# Nanobody variants against an HNH domain-containing protein

The target was an HNH domain-containing protein: MSRYNRYMSKLQSDTDCCFFCGSPRMLEWHHIFGAANKKNSEKYGLMVRLCHNCHNEPPHGVHHNAELMRSLRRHGQIVFEETHSREEFRKIFGRNYIEAD

The starting nanobody, numbered sequentially and not by an antibody scheme, was: EVQLVESGGGLVQPGGSLRLSCAASGFTFRSYFDSWVRQAPGKGLEWIGMINSNGFALYNPSLESLVTISRDNSKNTLYLQMNSLRAEDTATYYCARLEYGKDADRLVPVYWGQGTTVTVSS

The predicted pose of the binder on its target:
């Protein structure tokens, strides 16, 4: 139970530390594709663990840094496409973060 | 001791592509980042990008469409793929190991390779 997480990650083998900085403190799950795509992020393991500073702390946390958020979403698509097509990604997530549609 | 050795440099024609490698040894594997940096003759250092131990990469925005950084953890090797090369891409290319400072929120270059030279000439 203590090692079982509700979510899995295809991006991160060690989920006991922050995906960006490696800190083991105050870790939270982050959905790479949020809002309407939260369920899809969970289903395909497009989830990472982030420390509070990297998740929500201004000015560098991902929710306060549009370039970092864009880069993370692009990376999530790259990982998804290791086992799925570009066409499948667009169908499921509604857009393409690697190139313009 | 951490050692970084770049390879793959050489002479290439404009419009060509080249893949540089950075072989790393002596690693401790926790929470590290590696970067690519280049220095054109007579110029300062230009940051190309970095990649963390999870494979997440960030790039200099001016180079993002021209380069791709990747890593192969099984070979302990960092790669820089460069496409559509131009004469201004002539430089010595370095890899560097970044480590966190004392409060774990700033990365600093601690180890550098010797560099590999890329010449783009028609």
């Amino acid at each position: 139970m203590s090692r079982y997480n509700r979510y899995m990650s295809k991006l991160q083998s060690d989920t006991d530390c922050c995906f960006f900085c490696g800190s083991p403190r105050m870790l939270e799950w982050h959905h790479i594709f949020g809002a309407a795509n939260k369920k899809n992020s969970e289903k395909y393991g497009l989830m990472v663990r982030l420390c509070h500073n990297c998740h929500n702390e201004p000015p560098h946390g991902v929710h306060h840094n549009a370039e970092l958020m864009r880069s993370l979403r692009r990376h999530g698509q790259i990982v998804f496409e290791e086992t799925h097509s570009r066409e499948e990604f667009r169908k499921i997530f509604g857009r393409n973060y690697i190139e313009a549609d | 001791e951490v050692q970084l050795v770049e390879s793959g440099g050489g002479l290439v024609q404009p419009g060509g592509s080249l893949r540089l490698s950075c072989a790393a040894s002596g690693f401790t594997f926790r929470s590290y980042f590696d970067s690519w940096v280049r220095q054109a003759p007579g110029k300062g250092l230009e940051w190309i990008g970095m990649i963390n131990s999870n494979g997440f990469a960030l790039y200099n925005p001016s180079l993002e469409s021209l380069v791709t950084i990747s890593r192969d953890n099984s070979k302990n090797t960092l790669y820089l793929q460069m496409n559509s090369l131009r004469a201004e891409d002539t430089a010595t290319y370095y890899c560097a190991r970044l480590e966190y400072g004392k409060d774990a929120d700033r990365l600093v270059p601690v180890y550098w390779g010797q560099g590999t030279t890329v010449t783009v000439s028609s």

All structures and binding effects described here were predicted by computer, and none was measured in a laboratory.

## CDR3 and CDR2 around target Phe19 to Cys21

The first variant, p.Tyr100Trp in the binder's CDR3, left predicted binding about the same. Tyr100 had rested against target Cys21, whereas the larger tryptophan only grazed it. The starting design remained the reference, meaning the best design so far, on which each next variant was built.

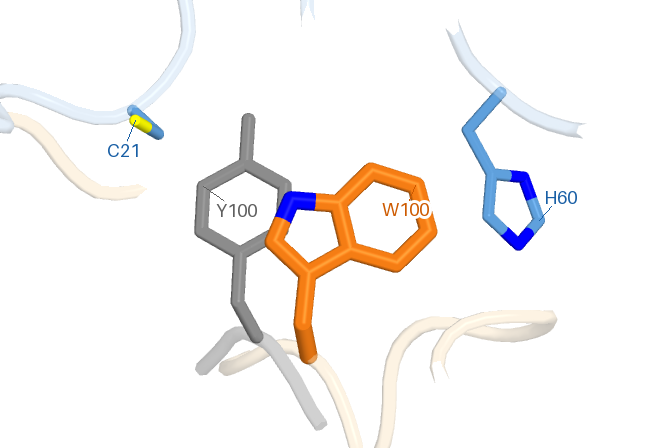
The swap p.Tyr100Trp near target Cys21 and His60, with the old side chain gray, the new one orange and target residues blue. Here and below, any dashes link polar atoms that lie close in one sampled model; some don't hold up in repeat predictions, and the text doesn't count them.

In CDR2, p.Phe56Asp weakened the modelled interaction. Phe56 had nestled between target loop residues Phe19 and Phe20 and the helical residues Leu68, Ser71, Leu72 and His75. With aspartate, the binder could not be placed reliably, plausibly because burying a charge among mostly nonpolar neighbours is costly.

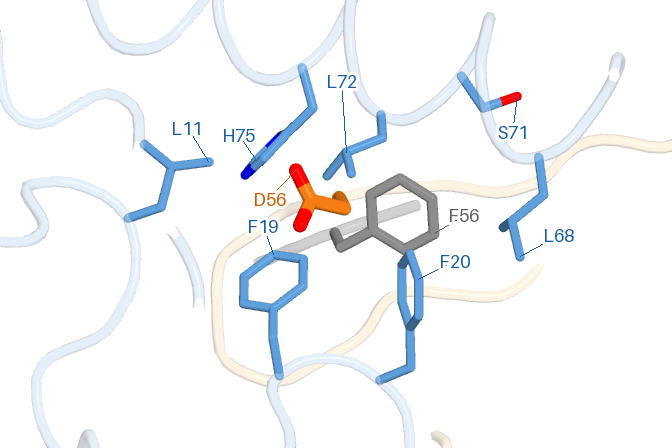
The swap p.Phe56Asp among target Phe19, Phe20, Leu68 and Leu72.

At the same position, p.Phe56Thr was predicted to impair binding severely. No dependable binding arrangement emerged. Threonine is uncharged, which suggested that losing the ring's broad hydrophobic surface was damaging in itself.

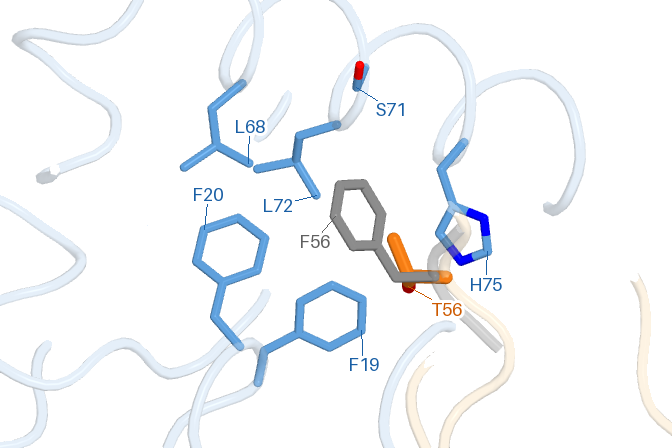
The swap p.Phe56Thr beside target Phe19, Phe20 and Leu72.

Pairing p.Asn54Trp with p.Phe56Asn, both in CDR2, made the modelled interaction much weaker. Asn54 had touched target Phe19 and hydrogen-bonded to its backbone, while Phe56 had bridged loop and helix. The new complex was too uncertain to interpret, and the effects of the two swaps could not be separated.

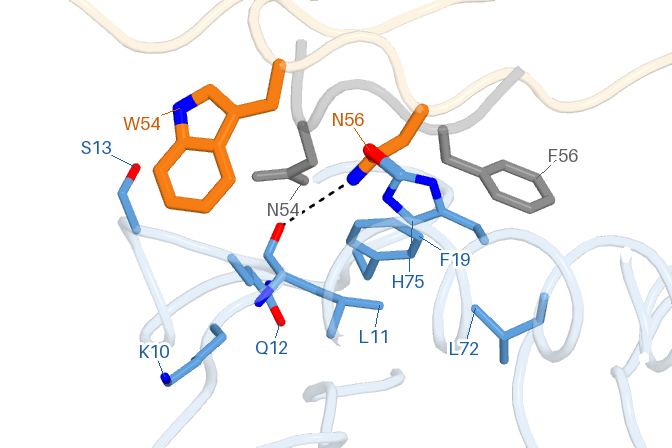
The swaps p.Asn54Trp and p.Phe56Asn near target Leu11, Gln12, Phe19 and His75.

Predicted binding also fell sharply with p.Phe56Ser. The model gave no trustworthy placement, and small, polar serine probably could not fill the space that phenylalanine had occupied.

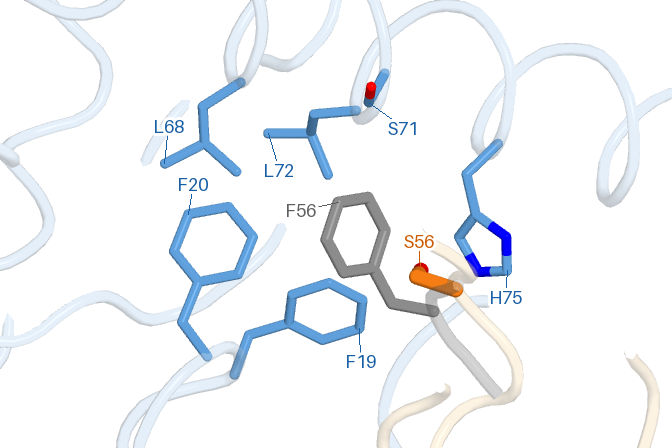
The swap p.Phe56Ser facing target Phe19, Phe20, Ser71 and Leu72.

The single swap p.Asn54Thr weakened the modelled interaction and left the binder's position unresolved. Threonine can form hydrogen bonds, but its short, branched side chain may not have reached the backbone of target Phe19 as asparagine had.

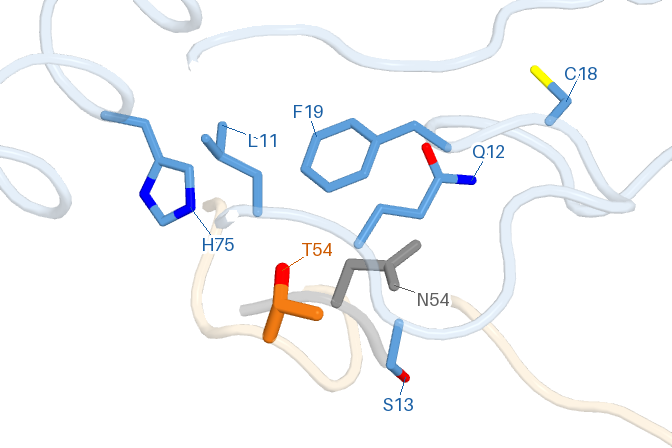
The swap p.Asn54Thr near target Ser13, Cys18 and Phe19.

## CDR3 and CDR1 near target Cys21 and Asp14

Back in CDR3, p.Tyr100Phe was predicted to impair binding. Tyrosine had leaned on target Cys21, but the variant had no well-defined placement. Only a hydroxyl group was removed, hinting that ring polarity or size mattered, although no hydrogen bond explained the loss.

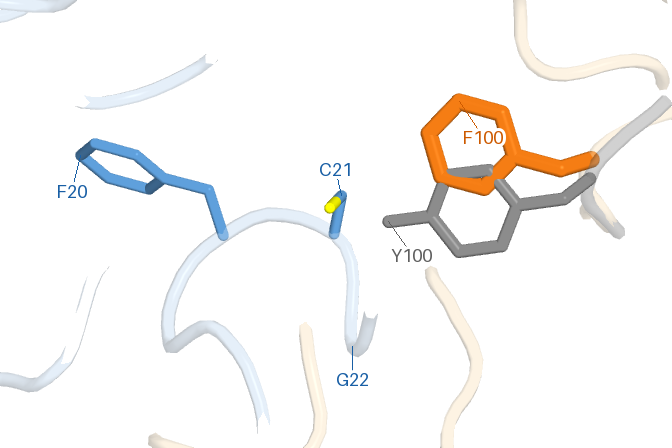
The swap p.Tyr100Phe beside target Phe20, Cys21 and Gly22.

In CDR1, p.Arg30Met made no appreciable difference to predicted binding. Arg30 had only brushed target Asp14, and methionine made no lasting contact, so the positive charge apparently contributed little in this reference.

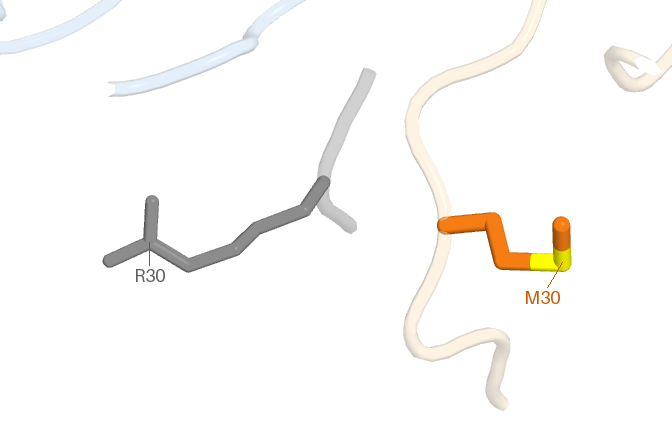
The swap p.Arg30Met, with no target residue close enough to draw.

With p.Tyr100Met, the modelled interaction got weaker. The complex was too uncertain to show whether contact with target Cys21 survived. Methionine is hydrophobic, but its flexible chain may have been a poor substitute for a flat ring bearing a polar group.

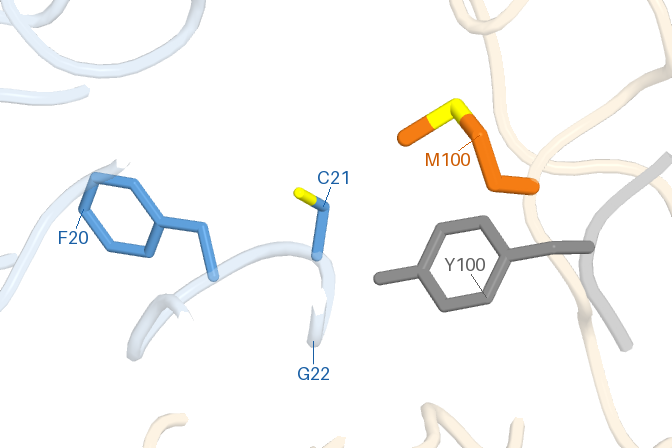
The swap p.Tyr100Met near target Phe20, Cys21 and Gly22.

## Along the target loop from Leu11 to Gly22

Combining p.Asn54Tyr in CDR2 with p.Ala104Trp in CDR3 strengthened the modelled interaction. Tyr54 still touched target Phe19, but also reached Gln12 and Ser13, and its hydrogen bond went to the backbone of target Asp14 instead of Phe19. Trp104 lay against target Cys21, where alanine had made no stable contact. A salt bridge between binder framework residue Glu64 and target Arg70 was lost.

Wider coverage of the loop may have outweighed that loss, though neither swap could be credited alone. Both entered the new reference.

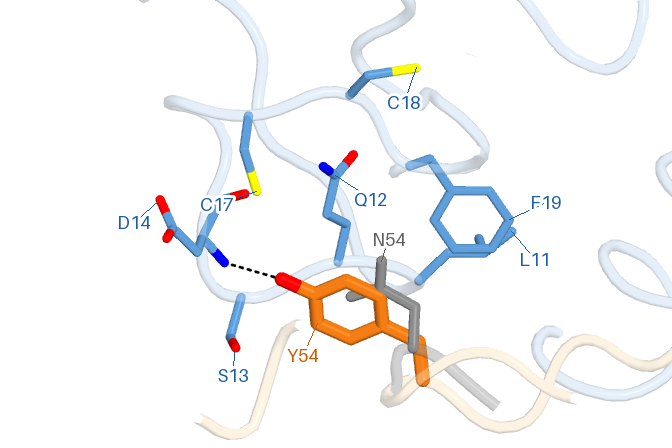
The swap p.Asn54Tyr alongside target Gln12, Ser13, Asp14 and Phe19.

Next, p.Gly101Asp in CDR3 was predicted to improve binding greatly. Neither glycine nor aspartate touched the target consistently. However, the binder shifted, bringing its Phe33 and Asn52 against target Phe19 and its Tyr100 against target Gly22. Glycine allows unusual backbone freedom, so replacing it may have favored a better-fitting CDR3 shape, although a charge effect was also possible. This variant became the reference.

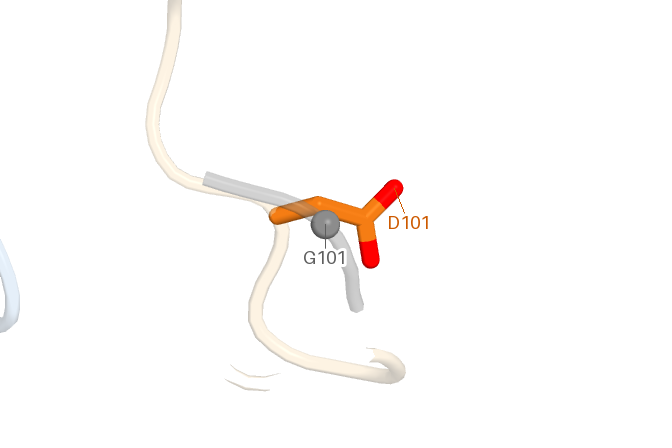
The swap p.Gly101Asp, with no target residue within drawing range.

## The loop–helix pocket and target Cys21 to Pro24

On this background, p.Phe56Met made the modelled interaction much weaker. Methionine kept contact with target Phe19, Phe20, Ser71, Leu72 and His75 but missed Leu68, and binder Phe33 lost its contact with target Gly22. Hydrophobicity alone seemed insufficient here, and the ring's rigid shape probably mattered too.

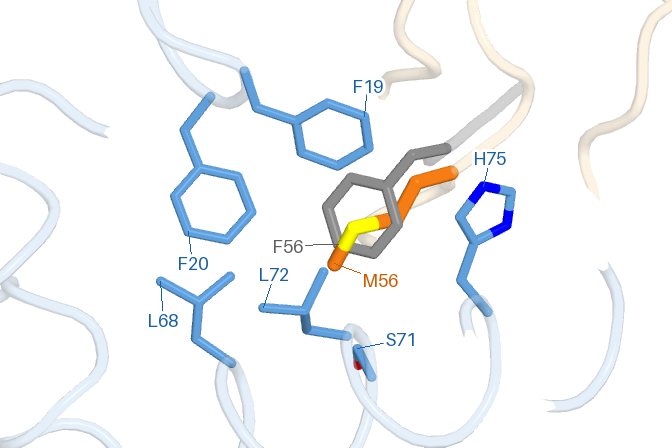
The swap p.Phe56Met among target Phe19, Phe20, Leu68 and His75.

Together, p.Tyr54Thr and p.Tyr100His caused a large drop in predicted binding. In the reference, Tyr54 had covered target Leu11, Gln12, Ser13 and Phe19 and bonded to the Asp14 backbone, while Tyr100 had lain along target Gly22, Ser23 and Pro24. The variant yielded no reliable complex. Both replacements were smaller, and either could have cost packing surface.

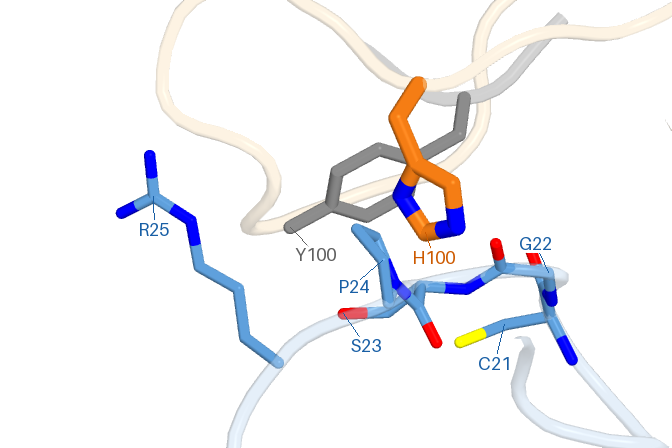
The swap p.Tyr100His beside target Cys21 through Arg25.

The swap p.Tyr100Trp was then tried on the current reference, and the modelled interaction got stronger. Tryptophan retained tyrosine's contacts with target Gly22, Ser23 and Pro24 and added Cys21, although binder Phe33 parted from target Phe19 and binder Leu58 from target Leu68.

The same swap had been neutral in the starting design, so the intervening shift had perhaps put the larger ring where its extra surface was useful. Trp100 was kept in the reference.

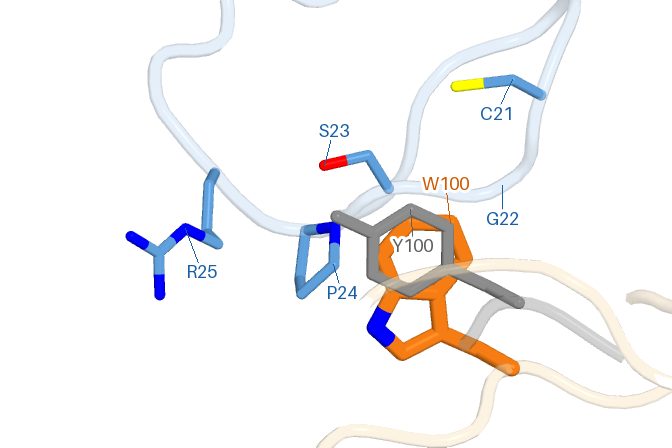
The swap p.Tyr100Trp alongside target Cys21 through Arg25.

## CDR2 and CDR1 around target Phe19 and Phe20

The CDR2 pair p.Phe56Asn and p.Leu58Tyr was predicted to impair binding greatly. Phe56 had occupied the pocket between loop and helix, and Leu58 had touched target Phe20. No credible placement remained. The earlier single swaps made loss of Phe56 a likely cause, but the effect of Tyr58 was not isolated.

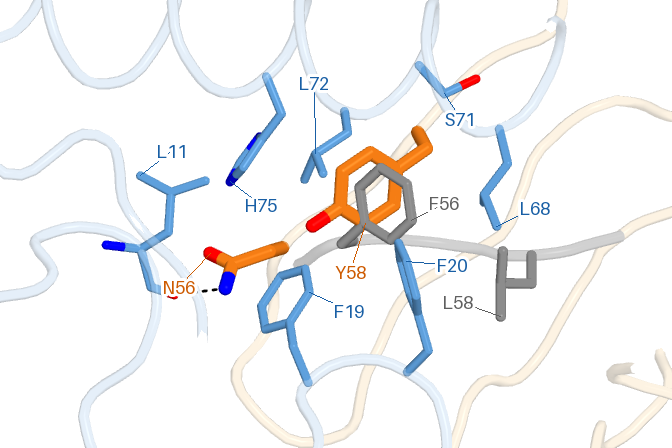
The swaps p.Phe56Asn and p.Leu58Tyr near target Phe19, Phe20 and Leu68.

With p.Phe33Met in CDR1 and p.Phe56Tyr in CDR2, the modelled interaction became far weaker. Phe33 had covered target Phe20, Cys21 and Gly22, next to the pocket holding Phe56, and the variant's contacts could not be established. Removing one ring or burying a hydroxyl on the other could each have been responsible.

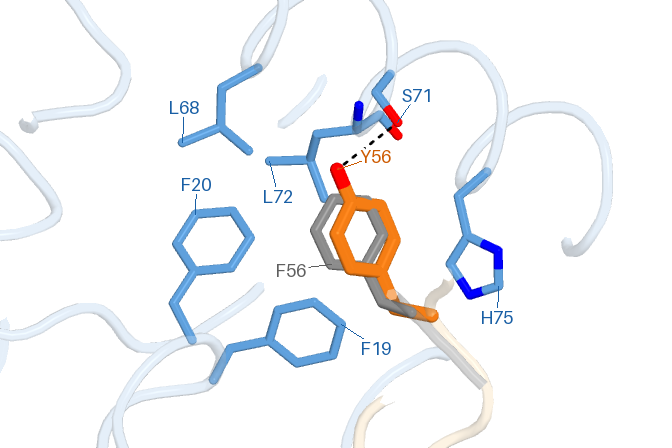
The swap p.Phe56Tyr among target Phe19, Phe20, Ser71 and His75.

On its own, p.Tyr54Val sharply weakened the modelled interaction. Valine touched only target Phe19, giving up tyrosine's packing against target Leu11, Gln12 and Ser13 and its hydrogen bonds to the Ser13 and Asp14 backbone. This suggested that tyrosine's reach and polar tip suited this stretch of loop.

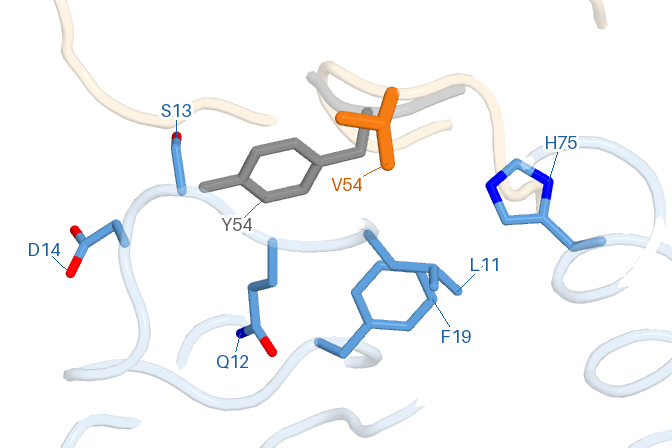
The swap p.Tyr54Val near target Leu11 through Asp14 and Phe19.

In CDR1, p.Asp34Ile was predicted to impair binding severely. Neither side chain held a contact with the target, yet binder Ser31 lost its packing against target Asp14, as did binder Phe33 against target Phe20. Asp34 may have helped to shape CDR1, but direct contacts did not explain the result.

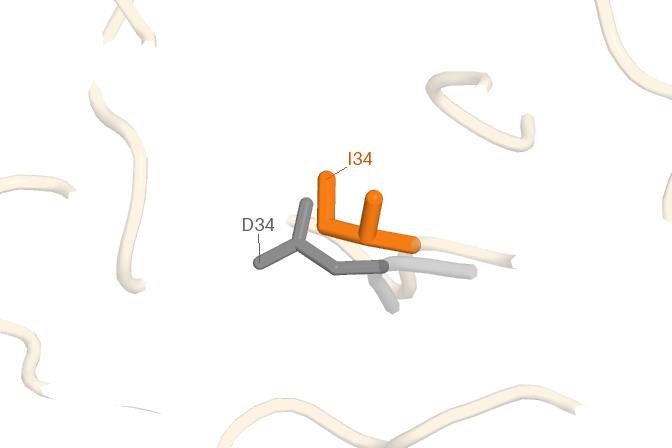
The swap p.Asp34Ile, with no target residue near enough to show.

## The whole interface

The best design carried p.Asn54Tyr, p.Tyr100Trp, p.Gly101Asp and p.Ala104Trp. Its interface was modelled with confidence, and its predicted binding was much stronger than that of the starting design.

Its sequence was: EVQLVESGGGLVQPGGSLRLSCAASGFTFRSYFDSWVRQAPGKGLEWIGMINSYGFALYNPSLESLVTISRDNSKNTLYLQMNSLRAEDTATYYCARLEWDKDWDRLVPVYWGQGTTVTVSS

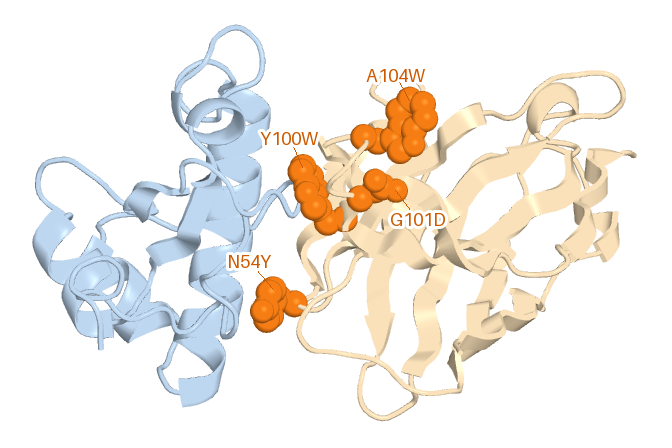
The final complex, with the target pale blue, the binder pale orange and side chains that differ from the start as orange spheres.

The predictions favored aromatic side chains spread along the target's loop. Binder position 56 did best with phenylalanine between loop and helix. Position 54 favored tyrosine, which combined packing with backbone hydrogen bonds, and position 100 favored tryptophan across target Cys21 to Pro24 once the other swaps were present. Aspartate was preferred to glycine at 101 despite lacking a direct contact. Trp104 was never tested alone and made no steady contact in the final model.

Around this core, binder Phe33, Asn52, Leu58 and Leu107 met target Phe19 to Gly22. Binder Arg30 formed a salt bridge and Ser31 a hydrogen bond with target Asp14, while binder Asp105 paired with target Arg25, though the separate value of these contacts was not established.

The predictions argued against small, polar or flexible replacements at 56, short branched residues at 54, and phenylalanine or methionine at 100, at least in the starting background. They also disfavored isoleucine in place of Asp34, a sign that a residue without target contacts was not necessarily free to change.